Mutating a nanobody against a DUF6471 domain protein from Thiomonas

The target was a DUF6471 domain-containing protein from Thiomonas, or possibly one domain of it: MLRNERNPGSADGRQAIDWEREARRIIKSLMVRHDCSAKRLSLLLELQGIEIESRALSNRINRGTFSFAFFLQIARCLNVDKVDVRAISRQ

The starting binder was a nanobody of 113 residues: QVQLQESGGGLVQAGGSLRLSCAASGNSSAIDDAGWYRQAPGKEREFVAAILNGTIANYADSVKGRFTISRDNAKNTVYLQMNSLKPEDTAVYYCASITTKYWGQGTQVTVSS

This is the structural model for those sequences.
């Protein structure tokens, strides 16, 4: 039994999407595109009045359970206008 | 050791423009993550603008749309273009290396009404 309890809908044999990993992947790809480390992103957030230490920021991003509001704050710091969500299942 | 030298300050009438320059010497990476802060008499120093990795620009809300930060890698210099200046922009402007918290000596900007 290699499948776990969190994906009971996988009983028909299809792989369920790991939405938390996909959320992490989107922010990580933006950070790579802008050569923006967690330390730099933490500094950008702090300059906009959002206090979070870089380690705590990295942990929140890595869990992939951050709010949409938090995502918007990050996108604003990186001057991102658009995110392509059609690619989620392909990566 | 990093040295940051500001220039371009002066007296200007409201509605006018100035361009501040910050030249870095010693360590060319000092302005990879650079910014501008300002301090008016009797007030605390406040954030104005930052440019991280030479590309990611962020601004205080009070200057957004009027000020533009940029970097010229060839001259190892960071600029602050200040347009539509207001009397409340009057302050000493400091260049800073954001990551190391190293500061220049400051340049005075005075905006007359």
């Amino acid at each position: 039994m290699l499948r776990n309890e969190r994906n009971p809908g996988s009983a028909d044999g299809r792989q369920a999407i790991d939405w938390e990993r996909e959320a992490r992947r989107i922010i990580k790809s933006l950070m790579v595109r802008h050569d923006c480390s967690a330390k730099r992103l933490s500094l950008l957030l702090e300059l906009q009045g959002i206090e979070i230490e870089s380690r705590a920021l990295s942990n929140r991003i890595n869990r992939g359970t951050f709010s949409f509001a938090f995502f918007l704050q990050i996108a604003r710091c990186l001057n991102v206008d658009k995110v392509d969500v059609r690619a989620i299942s392909r990566q | 050791q990093v040295q940051l030298q500001e220039s371009g300050g002066g007296l200007v009438q409201a509605g006018g423009s100035l361009r501040l320059s910050c030249a870095a010497s010693g360590n060319s990476s000092a302005i990879d993550d650079a910014g501008w802060y300002r301090q008016a008499p009797g007030k605390e120093r406040e954030f104005v603008a930052a440019i991280l990795n030479g590309t990611i620009a962020n601004y205080a809300d009070s200057v957004k749309g009027r000020f533009t930060i940029s970097r010229d890698n060839a001259k190892n210099t960071v600029y602050l273009q200040m347009n539509s200046l207001k009397p409340e922009d009057t302050a000493v402007y400091y260049c800073a290396s954001i990551t190391t918290k190293y500061w220049g000596q400051g340049t005075q900007v005075t905006v007359s009404s």

We number residues sequentially along each chain, with no antibody scheme. Every structure and outcome here came from computation, and none from an experiment.

The site on the target was mostly helical, with H34, R40, L43, L44, L47, Q48, R76, C77 and L78 in helices and D35, C36 and N79 in loops. The nanobody met it mainly through CDR2, with one contact each from CDR1 and CDR3. Its framework also took part: F47 rested on target L47, D61 formed a salt bridge with target R76, and K64 lay near that same arginine despite their like charges. Each candidate was built on the best design so far, which we call the template.

1. We begin in CDR2 with L52I and N58G. L52 lay against target R40 and L44, while N58 touched target L44 and hydrogen-bonded to the backbone of C77. The pair's predicted interface was far worse than the template's, and no reliable pose emerged. Glycine cannot make a side-chain hydrogen bond, and isoleucine branches differently from leucine, so either mutation could have been responsible.

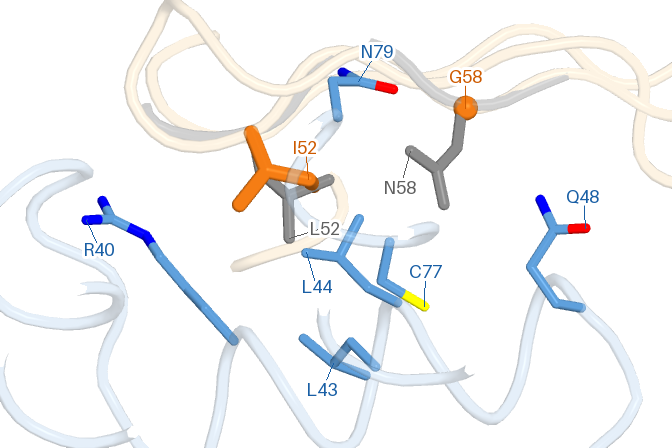
L52I and N58G laid onto the template's pose near target R40, L44 and C77, with old side chains in gray, new ones in orange and target residues in blue. Dashes in these pictures mark polar contacts in a single prediction; the discussion ignores those that don't recur across predictions.

2. Next came D33N and I56L. D33, in CDR1, pressed against target R40 and formed a salt bridge with it; I56, in CDR2, sat among target H34, C36, L44 and L78. Once both were introduced, the nanobody was predicted to be a far weaker binder, with no dependable placement. Asparagine keeps aspartate's shape but loses its charge, which made the salt bridge a suspect, though the two mutations could not be separated.

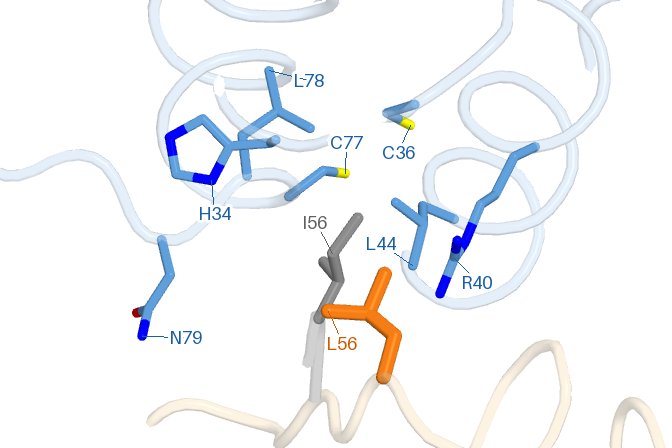
I56L among target H34, C36, L44 and L78.

3. I56S changed only the isoleucine nestled among target H34, C36, L44 and L78. The substitution sharply reduced predicted affinity, and the complex could not be modelled with confidence. Serine is small and polar, so it probably left this largely hydrophobic patch uncovered.

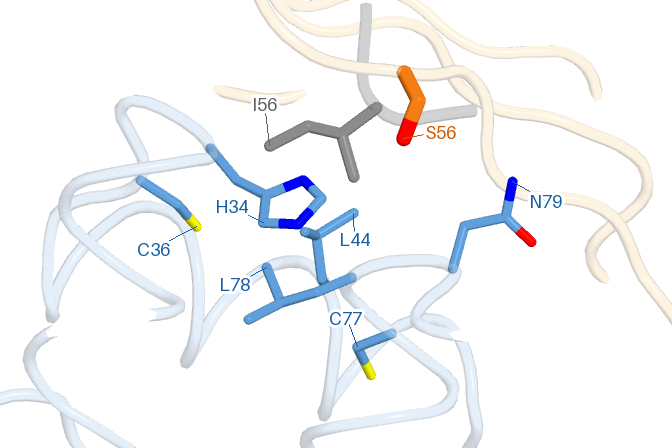
I56S beside target H34, C36, L44 and L78.

4. D32F replaced a CDR1 aspartate that only grazed target R40. Computed binding strength was far lower than for the template, and the pose was uncertain. So slight a contact does not explain the loss. Perhaps the ring disturbed the loop, or the negative charge had helped near the arginine.

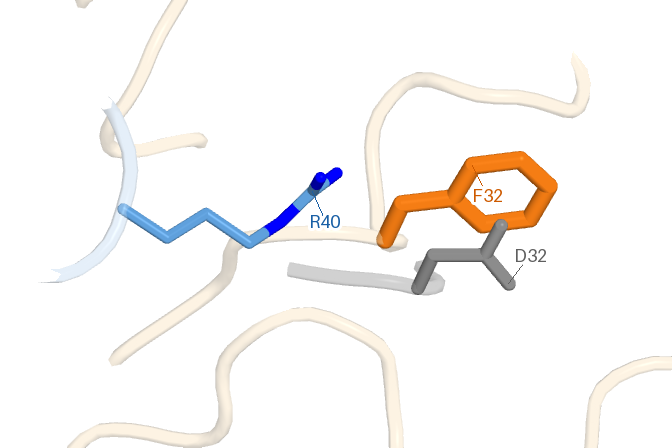
D32F near target R40.

5. N58H and Y59R altered neighbours in CDR2. N58 met target L44 and the C77 backbone, and Y59 had a backbone hydrogen bond to target Q48. Given both, the nanobody was expected to bind far worse, and it found no convincing position. Histidine may have been too bulky for asparagine's place, or arginine may have added unwelcome positive charge to a binder facing target R76.

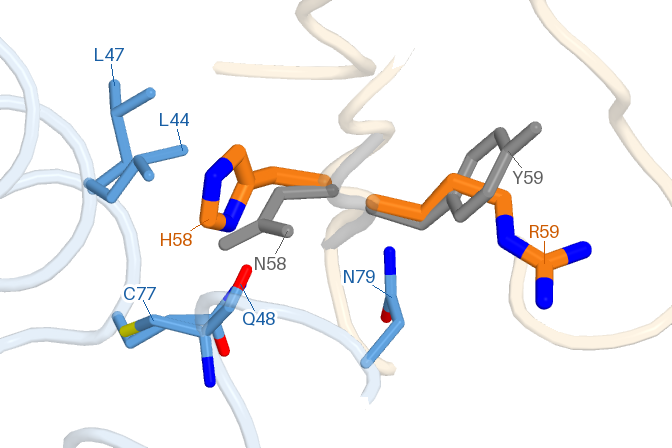
N58H and Y59R laid onto the template's pose, near target L44, Q48 and C77.

6. N53G and A57T also fell in CDR2. N53 leaned on target D35 and R40, and the backbone of A57 hydrogen-bonded to target N79. Predicted binding afterwards was about the same, and we kept the template. G53 only brushed R40, while T57 preserved the bond to N79, which needs no particular side chain. The contacts of N53 seemed dispensable, unless the two mutations offset each other.

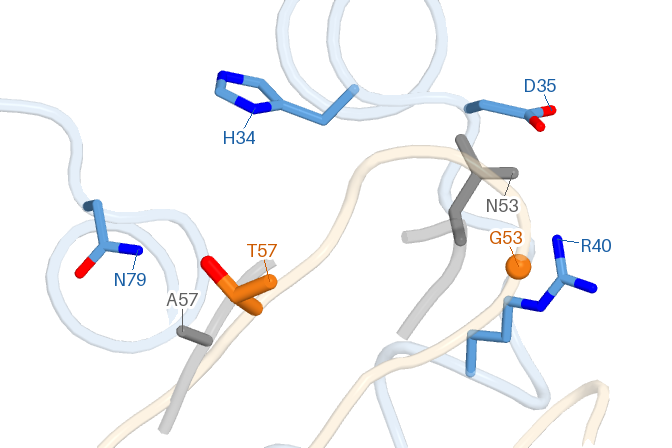
N53G and A57T with target D35, R40 and N79.

7. D33G removed the side chain that paired with target R40. Its modelled interface was worse than the template's, with no trustworthy pose. Here position 33 changed alone, which pointed to the salt bridge as a real contributor, although glycine may also have loosened CDR1.

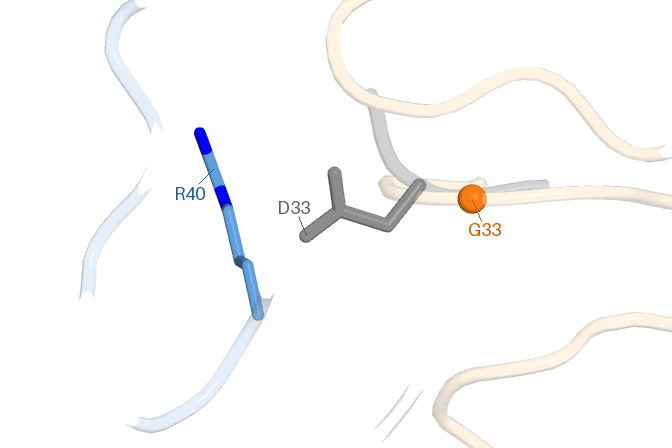
D33G opposite target R40.

8. D33S put a small hydroxyl side chain in place of that same partner of target R40. With serine introduced, the nanobody became a far weaker binder in the prediction and could not be placed reliably. Serine can hydrogen-bond but is short and neutral, so polarity alone apparently could not replace the carboxylate.

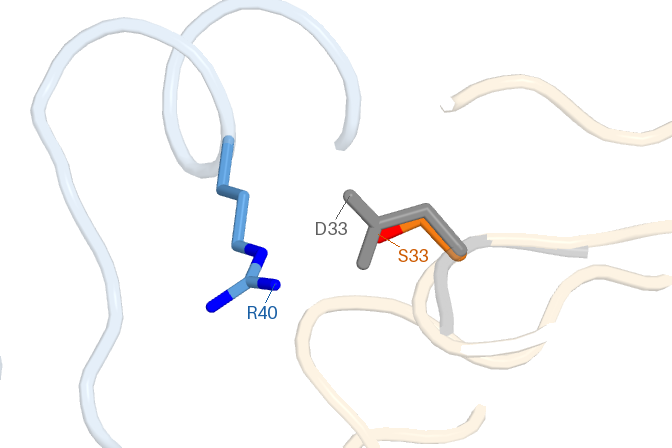
D33S laid onto the template's pose, opposite target R40.

9. D33N returned, now with Y59F. D33 held the salt bridge to target R40, and Y59 bonded to target Q48 through its backbone. These substitutions greatly reduced computed affinity and left the pose in doubt. Phenylalanine lacks only tyrosine's hydroxyl and could still offer that backbone bond, so the lost charge at 33 was the likelier cause.

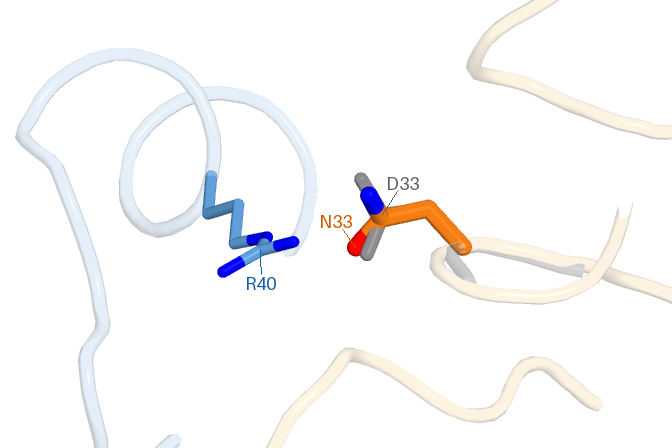
D33N laid onto the template's pose, facing target R40.

10. N53G was paired with I98F. N53 contacted target D35 and R40, while I98, in CDR3, rested on target L43. Predicted binding strength was higher than for the template, so both mutations were carried forward. G53 again just skimmed R40, and F98 now covered target L47 as well as L43. A broad aromatic ring suits two neighbouring leucines and plausibly supplied the gain, but I98F was never tried alone.

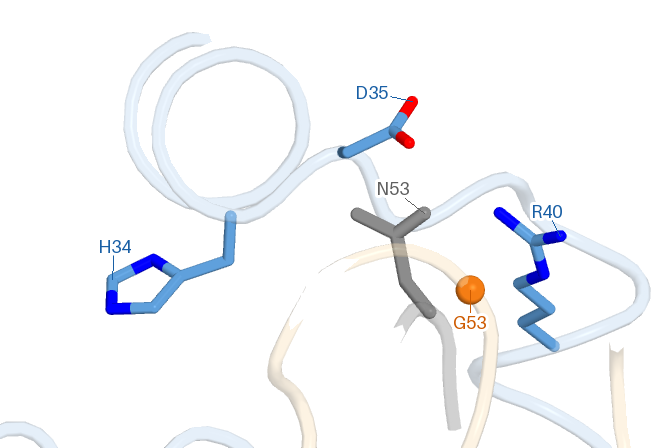
N53G near target H34, D35 and R40.

11. G54R added a long, charged side chain to CDR2, where glycine had lightly touched target D35. With it, the nanobody was expected to bind about as before, and the template stayed. R54 made no lasting contact with the target, although binder T55 gained a hydrogen bond to the backbone of target H34. An acidic residue nearby evidently did not guarantee a salt bridge.

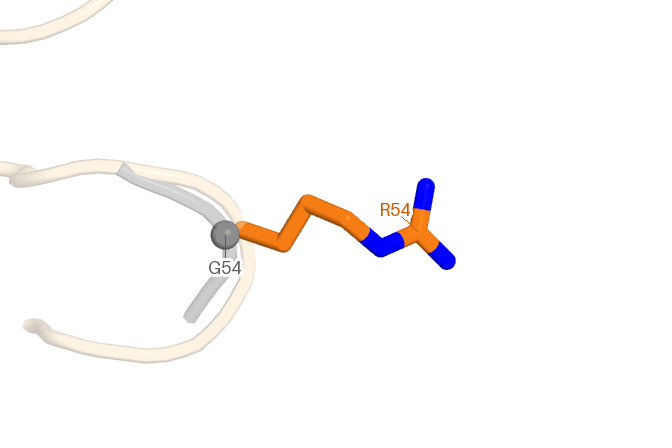
G54R, with no target residue close enough to be drawn.

12. D33Y came with Y59T. In this template D33 still formed its salt bridge with target R40, and Y59 made only glancing contact with target Q48. Modelled binding after the two mutations was far weaker, without a credible pose. Tyrosine can stack on arginine but offers no negative charge, which fitted the earlier losses at 33; threonine at 59 may have contributed too.

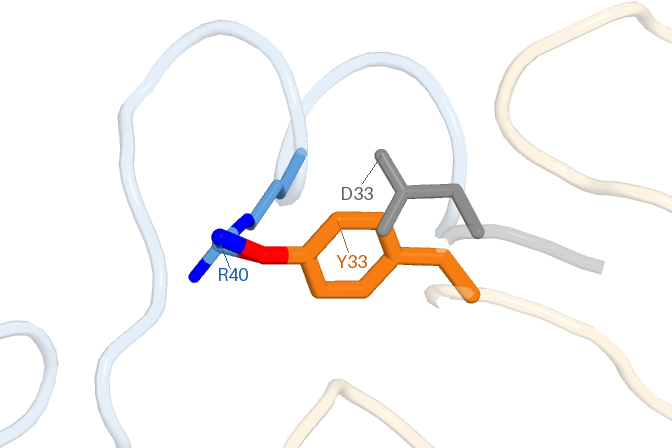
D33Y beside target R40.

13. D33E and L52A changed two partners of target R40: the aspartate that paired with it, and the leucine that now lay across target R40, L43 and L44. The predicted interface was far worse than the template's, and the placement was unreliable. Glutamate keeps the charge but reaches farther, while alanine gives up most of leucine's hydrophobic surface. Either could account for the result.

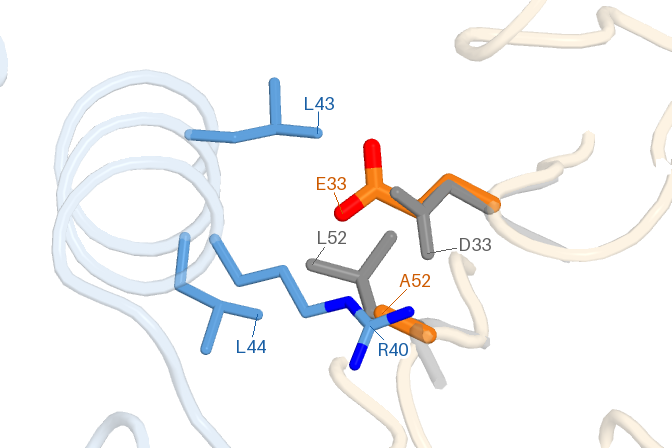
L52A and D33E laid onto the template's pose, near target R40, L43 and L44.

14. L52S was combined with A57T. L52 covered target R40, L43 and L44, and A57 made its backbone bond to target N79. Once these were in, the nanobody was computed to be a far weaker binder, with no settled pose. A57T had been tolerated in candidate 6, so suspicion fell on serine, a poor match for two leucines and the hydrocarbon stem of an arginine.

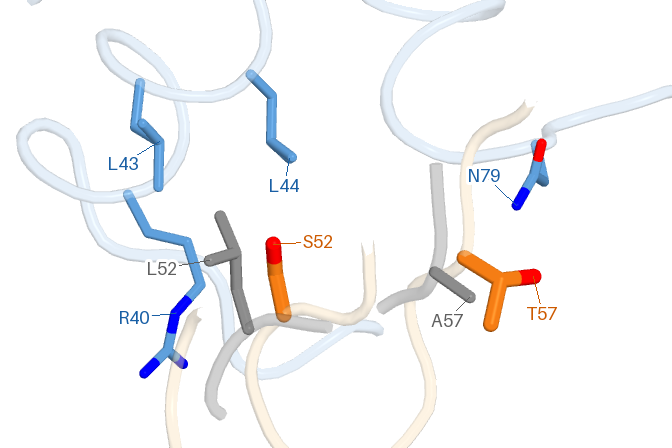
L52S and A57T with target R40, L43, L44 and N79.

15. L52G and Y59N replaced the leucine on target R40, L43 and L44 and the tyrosine at the edge of target Q48. The substitutions cut predicted affinity steeply, and no confident complex resulted. Glycine would leave that hydrophobic surface bare, though a share for Y59N could not be excluded.

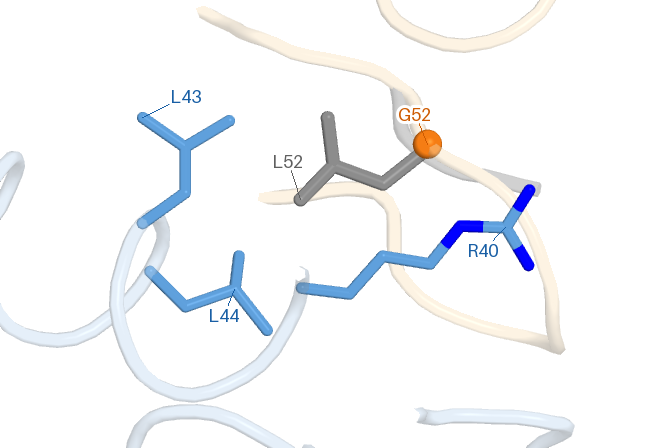
L52G laid onto the template's pose, beside target R40, L43 and L44.

16. L52V shortened that same leucine, the one against target R40, L43 and L44, by one carbon. Expected binding strength was higher than for the template, and valine was carried forward. V52 kept R40 and L44 but let go of L43, so added contact was not the explanation. A compact hydrophobic side chain may simply have fitted better. The similarly branched isoleucine in candidate 1 was larger and had come with N58G.

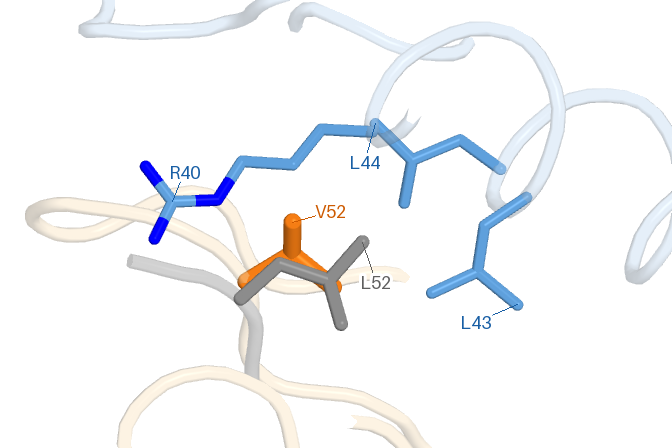
L52V against target R40, L43 and L44.

17. T55G was joined by I56L. T55 had no consistent contact with the target, and I56 occupied the patch of target H34, C36, L44 and L78. Given both, the nanobody was predicted to bind better, and this became the template. G55 made no steady contact either, but L56 kept all of isoleucine's partners and added target N79, while binder G54 gained a backbone-to-backbone hydrogen bond with target H34. Glycine may have let the loop settle closer as leucine filled the patch, but neither earned separate credit. The result also suggested that D33N lay behind the loss in candidate 2.

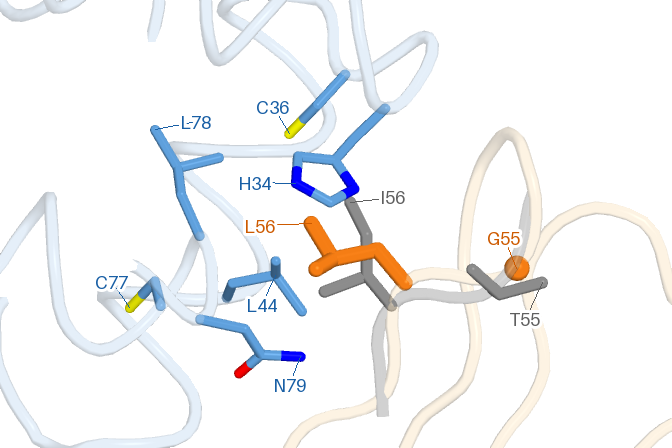
I56L and T55G near target H34, C36, L44, L78 and N79.

18. D33W and A57S changed the aspartate paired with target R40 and the alanine whose backbone bonded to target N79. Predicted binding afterwards was far weaker, and the pose was unresolved. Serine could in principle keep the backbone bond, so the bulky, uncharged tryptophan was the more probable cause.

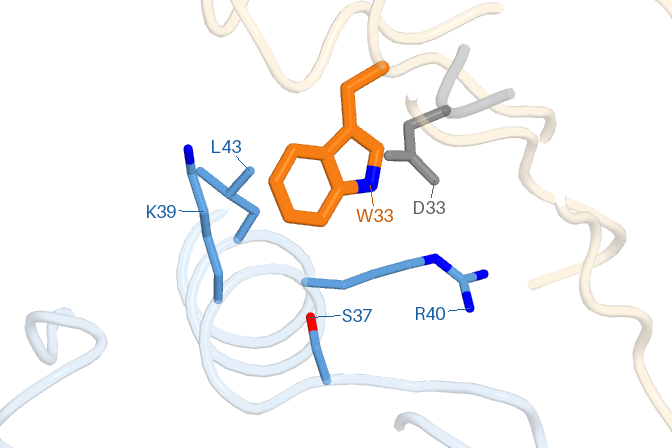
D33W near target S37, K39, R40 and L43.

The best design overall was candidate 17, carrying L52V, N53G, T55G, I56L and I98F. It was predicted to bind far better than the starting nanobody, with a confidently modelled interface.

Its sequence was: QVQLQESGGGLVQAGGSLRLSCAASGNSSAIDDAGWYRQAPGKEREFVAAIVGGGLANYADSVKGRFTISRDNAKNTVYLQMNSLKPEDTAVYYCASFTTKYWGQGTQVTVSS

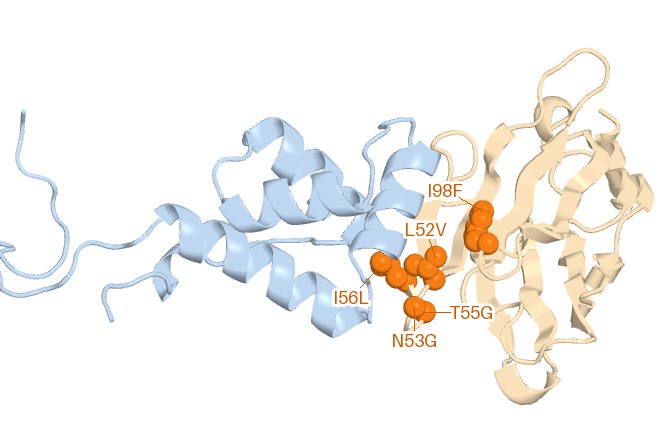
The final complex, with the target in pale blue, the binder in pale orange and side chains that differ from the start as orange spheres.

So what did this target want from a binder? The predictions favored aspartate at binder position 33, facing target R40; every candidate that replaced it fared worse. They also favored hydrophobic side chains of the right size: a compact valine at 52 on target R40 and L44, leucine at 56 among target H34, C36, L44 and L78, and phenylalanine at 98 across target L43 and L47.

Around these, the favored design had glycines at 53 to 55, backbone hydrogen bonds from 54, 57 and 59 to target H34, N79 and Q48, and N58 bonded to the backbone of target C77. Framework F47 and D61 kept their contacts with target L47 and R76, but were never varied.

The predictions argued against losing the charge at 33, putting tiny or polar residues at 52 or serine at 56, and placing phenylalanine at 32. Replacing N58 or Y59 also called for caution, though those losses always came alongside a second mutation.